User: The binder is an antibody Fv that covers a mostly helical surface, with stretches of loop, on a LuxR C-terminal-related transcriptional regulator from Cohnella ginsengisoli.

The target sequence, possibly one domain of the protein, is MPSEPLTPREREVARRLVMGETNAQIGASLYMSEAAVKKHVNAMLSKYGLRNRTQLAARLLEKGAERLGH

The starting binder is VH: EVQLVQSGPELKKPGASVKVSCKASGYNSNAPILNWVRQAPGQGLEWMGWINMSTGMLTYADDFKGRFVFSLDTSVSTAYLQISSLKAEDTAVYYCEREGVESNWGQGTLVTVSS VL: DIQVTQSPSSLSASVGDRVTITCITSTDVLSQLNWYQQKPGKVPKLLISGATNLAPGVPSRFSGSGSGTDFTLTISSLQPEDVATYYCLQSFLPLSTFGQGTKVEIK

Modelled complex:
């Protein structure tokens, strides 16, 4: 469980992150700067207590599957 | 400006295979996620899955795990949908869609499977 | 899989009427829900992303609301060019699911 809920912008970034987009690609897709994307990724890493993007992607996919009951 | 141009209509017999192409022309690689969506005649939209055109990472919807295969040729910025062992119920328009706030749809490819 | 139930399946209304279309998901999708418009013979077009965000170029009479499992697309004043089938799409990872669609017609 994250230490606090993801914000709407963090949720948009999370979807793109698990689909394999880079921070630059996420920025282009969501009309935000690469720096802003990095800030959202770091906020999510902090909320989950994770060290890197790969761990975050795995955790987000795991949580999605749990919500679907699979 | 990105345009998605799909291959032309296909008429196939049951048991055959078909390969639909979706070329991202006029491009850039900044929006790499491509969805495949099916619409049978007179029916609603069905999401089939996505592929990341930069990495090849992909996911299929449960109903499309098996005979449906997404692939890429990155040298020509083209995604493919291959359907094997075609059945009459595969008759539909198949769309590719570039995911993003400025969602772009290909024009659709009609695949007709008839004896 | 997340089930998506869209209602009504069809409706008929007069020009100027307020139209509402609902989409109910089987689980919380964290507002990852889009609305699409498909006019007869045309490709689908994105209207609303993230439950509430109006896509570029979409008229302001279209709006999206809701959170959790209950979502609504509203057309504040129906126009003749709004004749179409409308679809919601939940996009909560890892999969997406379209609703069954709502056909909107003018009386």
């Amino acid at each position: 469980m994250p230490s606090e809920p993801l914000t709407p912008r963090e949720r948009e970034v999370a979807r793109r992150l698990v689909m394999g987009e880079t921070n630059a690609q996420i920025g282009a897709s969501l009309y935000m700067s690469e720096a802003a994307v990095k800030k959202h990724v770091n906020a999510m890493l902090s909320k989950y207590g994770l060290r890197n993007r790969t761990q975050l992607a795995a955790r987000l996919l795991e949580k999605g599957a749990e919500r679907l009951g699979h | 400006e990105v345009q998605l141009v799909q291959s032309g209509p296909e008429l196939k017999k049951p048991g055959a295979s078909v390969k639909v192409s979706c070329k991202a022309s006029g491009y850039n690689s900044n929006a790499p996620i491509l969805n495949w969506v099916r619409q049978a005649p007179g029916q609603g939209l069905e999401w089939m899955g996505w592929i990341n055109m930069s990495t090849g990472m992909l996911t299929y919807a449960d109903d499309f795990k098996g005979r449906f295969v997404f692939s890429l040729d990155t040298s020509v910025s083209t995604a493919y949908l291959q359907i094997s062992s075609l059945k009459a119920e595969d008759t539909a328009v198949y769309y590719c869609e570039r995911e993003g706030v400025e969602s772009n749809w290909g024009q659709g490819t009609l695949v007709t499977v008839s004896s | 899989d997340i089930q998506v139930t869209q209602s009504p399946s069809s409706l008929s209304a007069s020009v100027g009427d307020r139209v509402t279309i609902t989409c109910i998901t089987s689980t919380d999708v964290l507002s990852q829900l889009n609305w699409y418009q498909q006019k007869p013979g045309k490709v689908p077009k994105l209207l609303i992303s993230g439950a509430t965000n109006l896509a570029p170029g979409v008229p302001s009479r279209f709006s999206g609301s809701g959170s959790g499992t209950d979502f609504t697309l509203t057309i504040s004043s129906l126009q003749p060019e709004d004749v179409a089938t409308y679809y919601c799409l939940q996009s909560f990872l890892p999969l997406s699911t379209f609703g069954q669609g709502t056909k909107v017609e003018i009386k």

How should I read the mutations?

Model: Every structure and outcome here comes from computation, with nothing measured at the bench. H: and L: mark the heavy and light chains, and residues without a prefix are the target's. Numbering is sequential along each chain, not by an antibody scheme. Each round is compared with the parent, the best design so far.

User: What does H:E102V do in CDR-H3?

Model: Computed binding holds about level, so the parent stays. H:Glu102 hydrogen-bonds to Tyr31 and rests against it, while valine makes no lasting contact. That pairing seems dispensable.

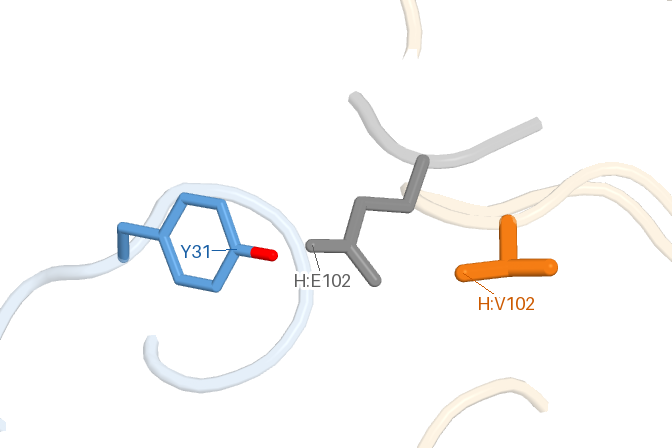
H:E102V beside Tyr31, with the old side chain gray, the new one orange and target residues blue. In every panel, a dashed line is a polar contact in that particular model; the text goes by what most predictions agree on, which may be fewer bonds.

User: And H:N30D, in CDR-H1?

Model: This design is less likely to bind, by the model, and is dropped. Asparagine and aspartate both lie against Ala28, so the contacts leave the loss unexplained. The added negative charge may be unwelcome here.

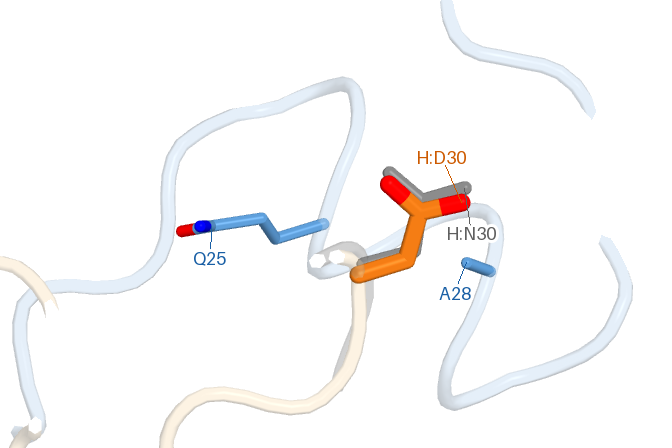
H:N30D with target residues Gln25 and Ala28.

User: How does L:V29D fare in CDR-L1?

Model: Computed binding goes up sharply, and this becomes the parent. L:Val29 has no stable contact, whereas aspartate forms a salt bridge with Arg67 and a backbone hydrogen bond to Arg11.

The wider interface shifts too. H:Val101 gains a backbone-to-backbone hydrogen bond with Ser29 and contact with Leu30, and L:Gln32 meets Glu12. Meanwhile L:Leu30 leaves Arg11, and L:Ser91 loses its backbone hydrogen bond to Arg15. The benefit may come from engaging an idle position and reseating the binder, rather than from any single bond.

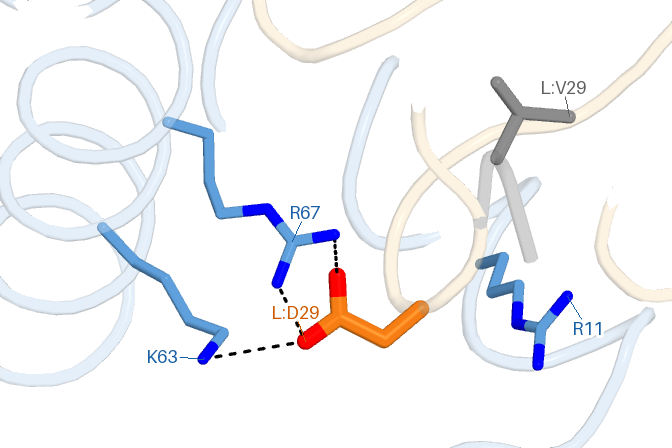
L:V29D near Arg11, Lys63 and Arg67, with the old binder laid onto the new pose.

User: What about L:F92L, in CDR-L3?

Model: The model sees little difference, and phenylalanine stays. Its ring covers Gly64, Arg67 and Leu68. Leucine gives up Gly64 but keeps the others, so a smaller hydrophobic group appears sufficient.

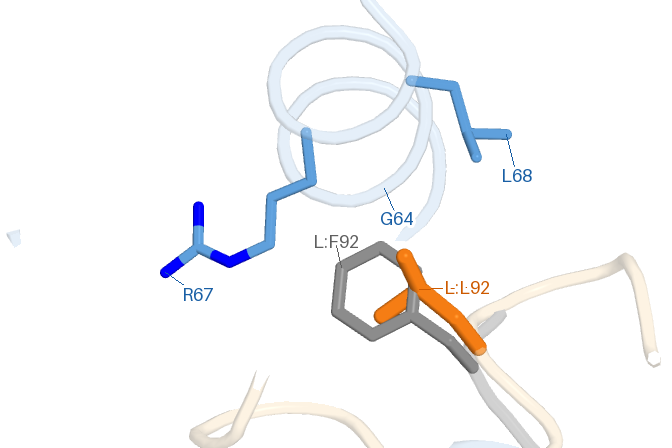
L:F92L alongside Gly64, Arg67 and Leu68.

User: What happens with L:P94L, in the same loop?

Model: The design is more likely to bind, by the model, and takes over as parent. Proline only grazes Arg15, but leucine settles against Val18, Met19 and Leu61. Covering that hydrophobic patch probably explains the gain. Next door, L:Leu93 trades its packing against Arg15 and Leu60 for a backbone hydrogen bond to Arg15, while L:Ile2 loses touch with Leu68.

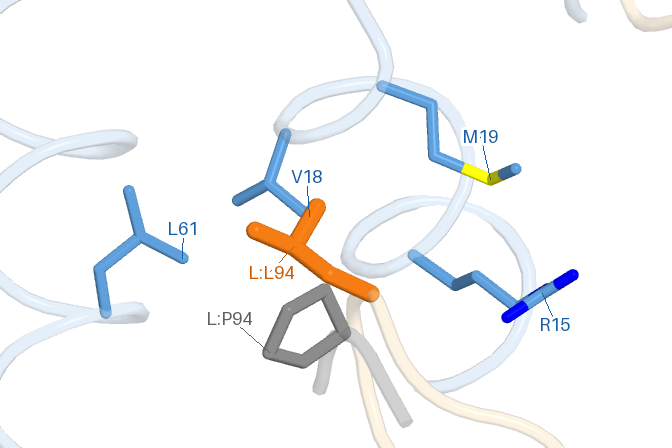
L:P94L among Arg15, Val18, Met19 and Leu61.

User: Back in CDR-H1, what comes of H:N30Y?

Model: Computed binding hardly moves, so the mutation is not kept. Tyrosine sits against Ala28 as asparagine does, and H:Met57 picks up Gly20. With a large neutral ring tolerated, charge looks a likelier reason than size for the earlier aspartate result.

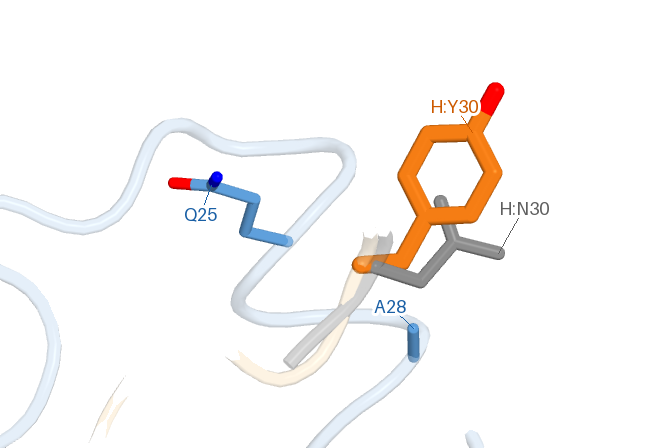
H:N30Y shown with Gln25 and Ala28.

User: Does L:S91F in CDR-L3 change anything?

Model: It is about as likely to bind as the parent, by the model, and serine remains. Both side chains lean on Arg15. An aromatic ring can pair well with arginine, but this one finds no additional partner.

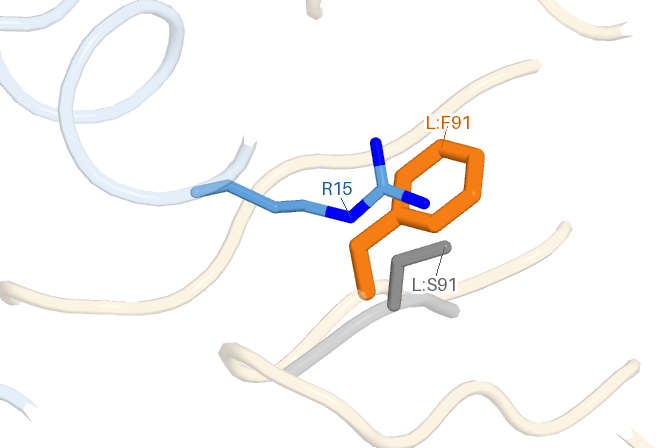
L:S91F next to Arg15.

User: What is the effect of H:W50L, in CDR-H2?

Model: Computed binding goes down, so tryptophan is retained. Leucine still touches Met19, but presumably covers it less well than the broad indole ring, a good partner for methionine's polarizable sulfur.

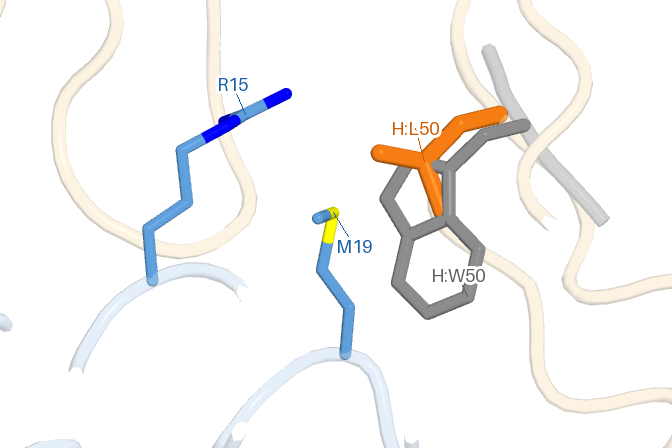
H:W50L with Arg15 and Met19.

User: And H:I33W, in CDR-H1?

Model: By the model, this variant is far less likely to bind, and it is discarded. Tryptophan contacts Met19 and Glu21 as isoleucine does, but its neighbors suffer. H:Pro32 leaves Glu21, and hydrogen bonds break between H:Asn52 and the Met19 backbone and between H:Ser54 and Gln25.

The light chain gains contacts, L:Leu30 with Leu60 and L:Leu93 with Gly64, plus a hydrogen bond from L:Gln32 to Arg15, without making up the loss. The bulky ring probably pushes the heavy-chain loops out of place.

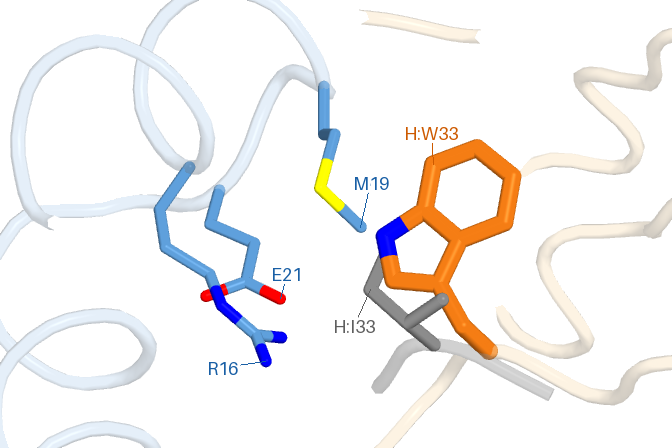
H:I33W near Arg16, Met19 and Glu21.

User: How does L:S96Y turn out in CDR-L3?

Model: Computed binding goes down steeply, and the parent stands. Serine only brushes Arg15, while tyrosine hydrogen-bonds to it and reaches Met19, and L:Ile2 regains Leu68. However, L:Leu93 loses both its backbone hydrogen bond to Arg15 and its contact with Val18. The ring seems to win its own contacts by disturbing the loop's fit.

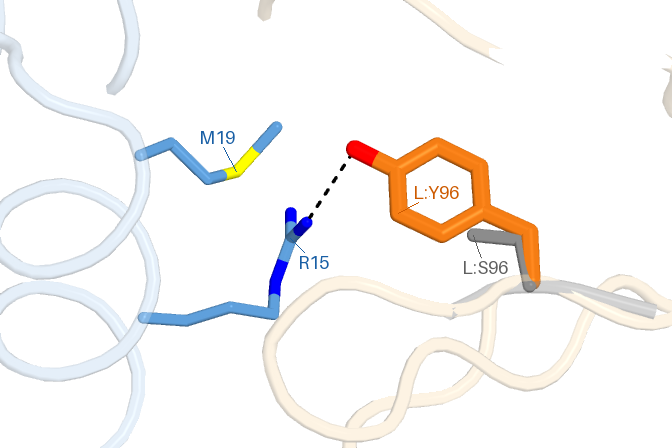
L:S96Y beside Arg15 and Met19.

User: What does L:D29E do in CDR-L1?

Model: Computed binding is essentially unchanged, and aspartate stays. Glutamate keeps the salt bridge with Arg67, so these flexible partners apparently accommodate the extra length.

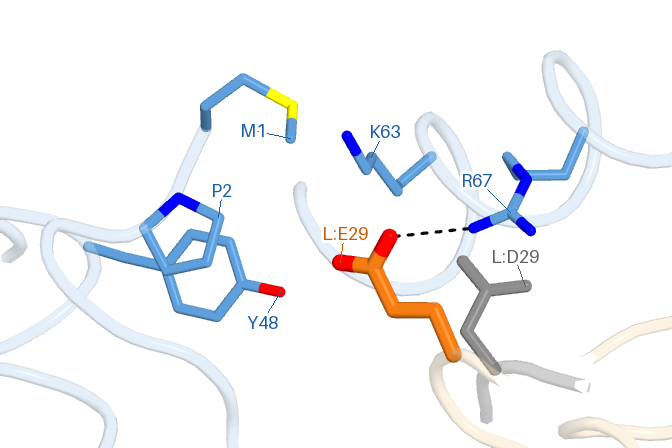
L:D29E with nearby target residues including Tyr48, Lys63 and Arg67.

User: And L:D29Y, at the same position?

Model: The model rates it about as likely to bind, so it is not adopted. Tyrosine replaces the salt bridge by lying along Lys63, Gly64 and Arg67. Arg11 gains a hydrogen bond with the L:Asp28 backbone and contact with L:Leu30. Packing is lost between L:Leu30 and Lys63, L:Phe92 and Arg67, and H:Asn30 and Ala28.

Negative charge is therefore not essential here. Aspartate, glutamate and tyrosine all reach Arg67, which the original valine does not, and that may be what counts.

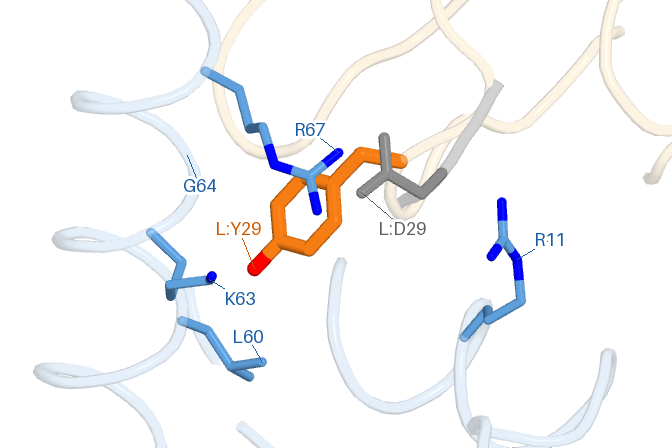
L:D29Y with surrounding residues including Arg11, Lys63, Gly64 and Arg67.

User: Where does L:L95Y, in CDR-L3, leave the design?

Model: It leaves computed binding roughly where it is, and the parent carries on. Leucine skims Arg15 and Leu68. Tyrosine makes fuller contact with Leu68, and L:Leu93 recovers Leu60, yet this extra packing brings no clear benefit.

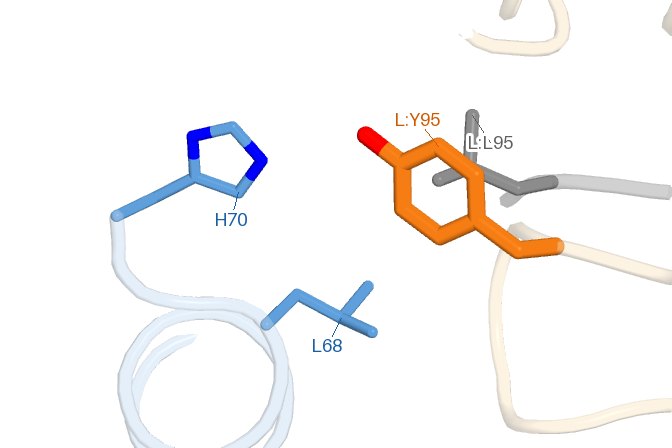
L:L95Y near Leu68 and His70.

User: What follows from L:S96G?

Model: No real change shows in computed binding, and serine is kept. Glycine gives up the faint contact with Arg15, while the L:Asp28 backbone gains a hydrogen bond to Arg11. Set beside tyrosine, this suggests that staying small matters more here than the hydroxyl does.

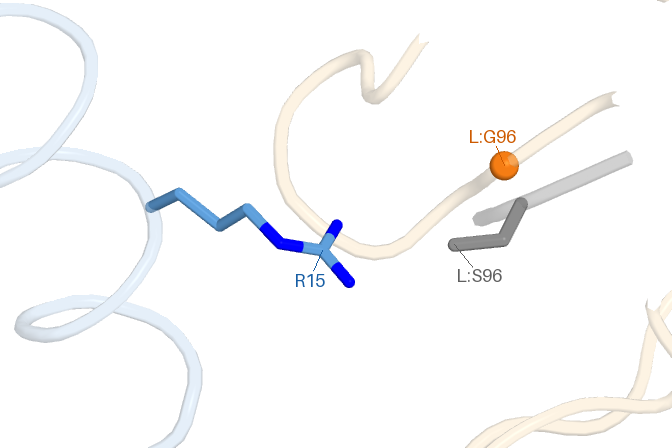
L:S96G shown with Arg15.

User: How about L:N53K, in CDR-L2?

Model: This one is neither clearly more nor less likely to bind, by the model, and is set aside. Asparagine has only a glancing contact with Glu12. Lysine ends up near Arg9, another positive charge, while L:Leu30 gains contact with Leu6. Any repulsion seems mild or offset.

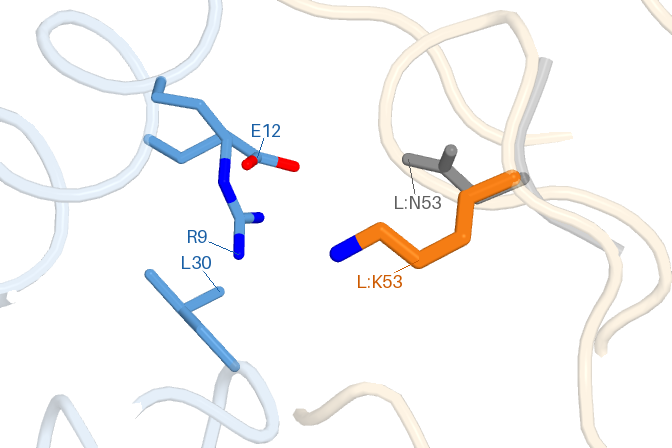
L:N53K with target residues Arg9, Glu12 and Leu30.

User: What is predicted for H:P32W, in CDR-H1?

Model: Computed binding stays much the same, so proline remains. Tryptophan keeps its contacts with Glu21 and Gln25 and adds Ala28, and L:Leu93 meets Leu60. In exchange, H:Asn30 loses Ala28 and H:Val101 loses its backbone hydrogen bond with Ser29. The gains and losses may simply cancel.

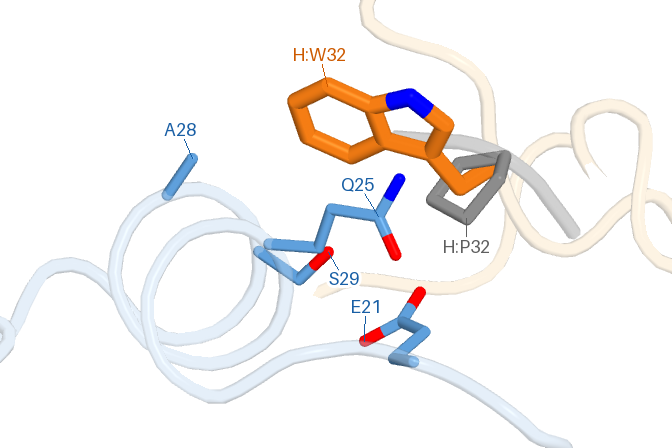
H:P32W alongside Glu21, Gln25, Ala28 and Ser29.

User: What does H:G100S do in CDR-H3?

Model: Computed binding goes up, making this the new parent. Glycine only just reaches Arg16 and Ser29, whereas serine sits properly against Ser29. The small side chain may fill a gap, and replacing flexible glycine could also steady the loop.

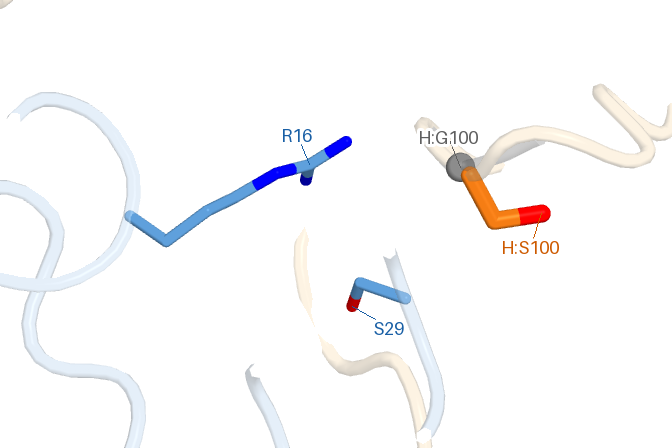
H:G100S near Arg16 and Ser29.

User: And H:I33V, in CDR-H1?

Model: By the model it is about equally likely to bind, and isoleucine stays. Valine preserves the contacts with Met19 and Glu21, and the L:Leu95 backbone gains a hydrogen bond to Arg15. This position seems to suit a compact branched side chain, with little room for tryptophan.

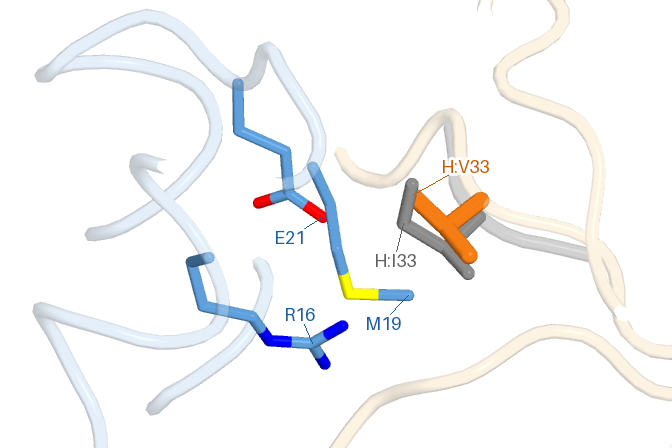
H:I33V with Arg16, Met19 and Glu21.

User: Which design comes out best overall?

Model: The one carrying L:V29D, L:P94L and H:G100S. By the model it is far more likely to bind than the starting design, and its interface is predicted with confidence.

Its sequence is VH: EVQLVQSGPELKKPGASVKVSCKASGYNSNAPILNWVRQAPGQGLEWMGWINMSTGMLTYADDFKGRFVFSLDTSVSTAYLQISSLKAEDTAVYYCERESVESNWGQGTLVTVSS VL: DIQVTQSPSSLSASVGDRVTITCITSTDDLSQLNWYQQKPGKVPKLLISGATNLAPGVPSRFSGSGSGTDFTLTISSLQPEDVATYYCLQSFLLLSTFGQGTKVEIK

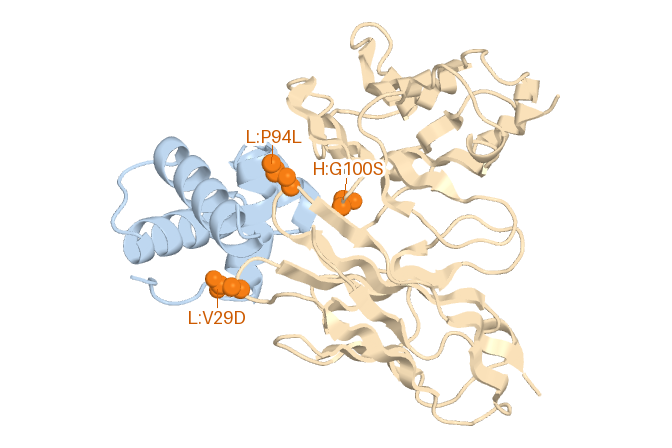
The whole final complex, with the target pale blue, the binder pale orange and side chains that differ from the start as orange spheres.

User: So what does this target want from a binder?

Model: The predictions favor hydrophobic cover around Met19: a broad ring at H:50, a compact branched residue at H:33, and leucine at L:94, extending to Val18 and Leu61. At L:29 they favor a side chain that reaches Arg67, whether acidic or tyrosine. Beside it, phenylalanine or leucine serves at L:92. At H:100, serine against the target's Ser29 is preferred to glycine.

Polar contacts surround this packing. H:Glu99 forms salt bridges with Arg15 and Arg16, H:Asn52 hydrogen-bonds to the Met19 backbone, H:Ser54 to Gln25, and the L:Leu93 backbone to Arg15. These positions are never mutated, so their importance is only inferred.

The predictions argue against aspartate at H:30, shrinking H:Trp50 to leucine, and bulky rings at H:33 or L:96, where serine or glycine fits. Rings at H:30, H:32, L:91 and L:95 are tolerated but bring no clear gain. Extra size looks most useful where it covers open target surface while leaving the neighboring loops seated.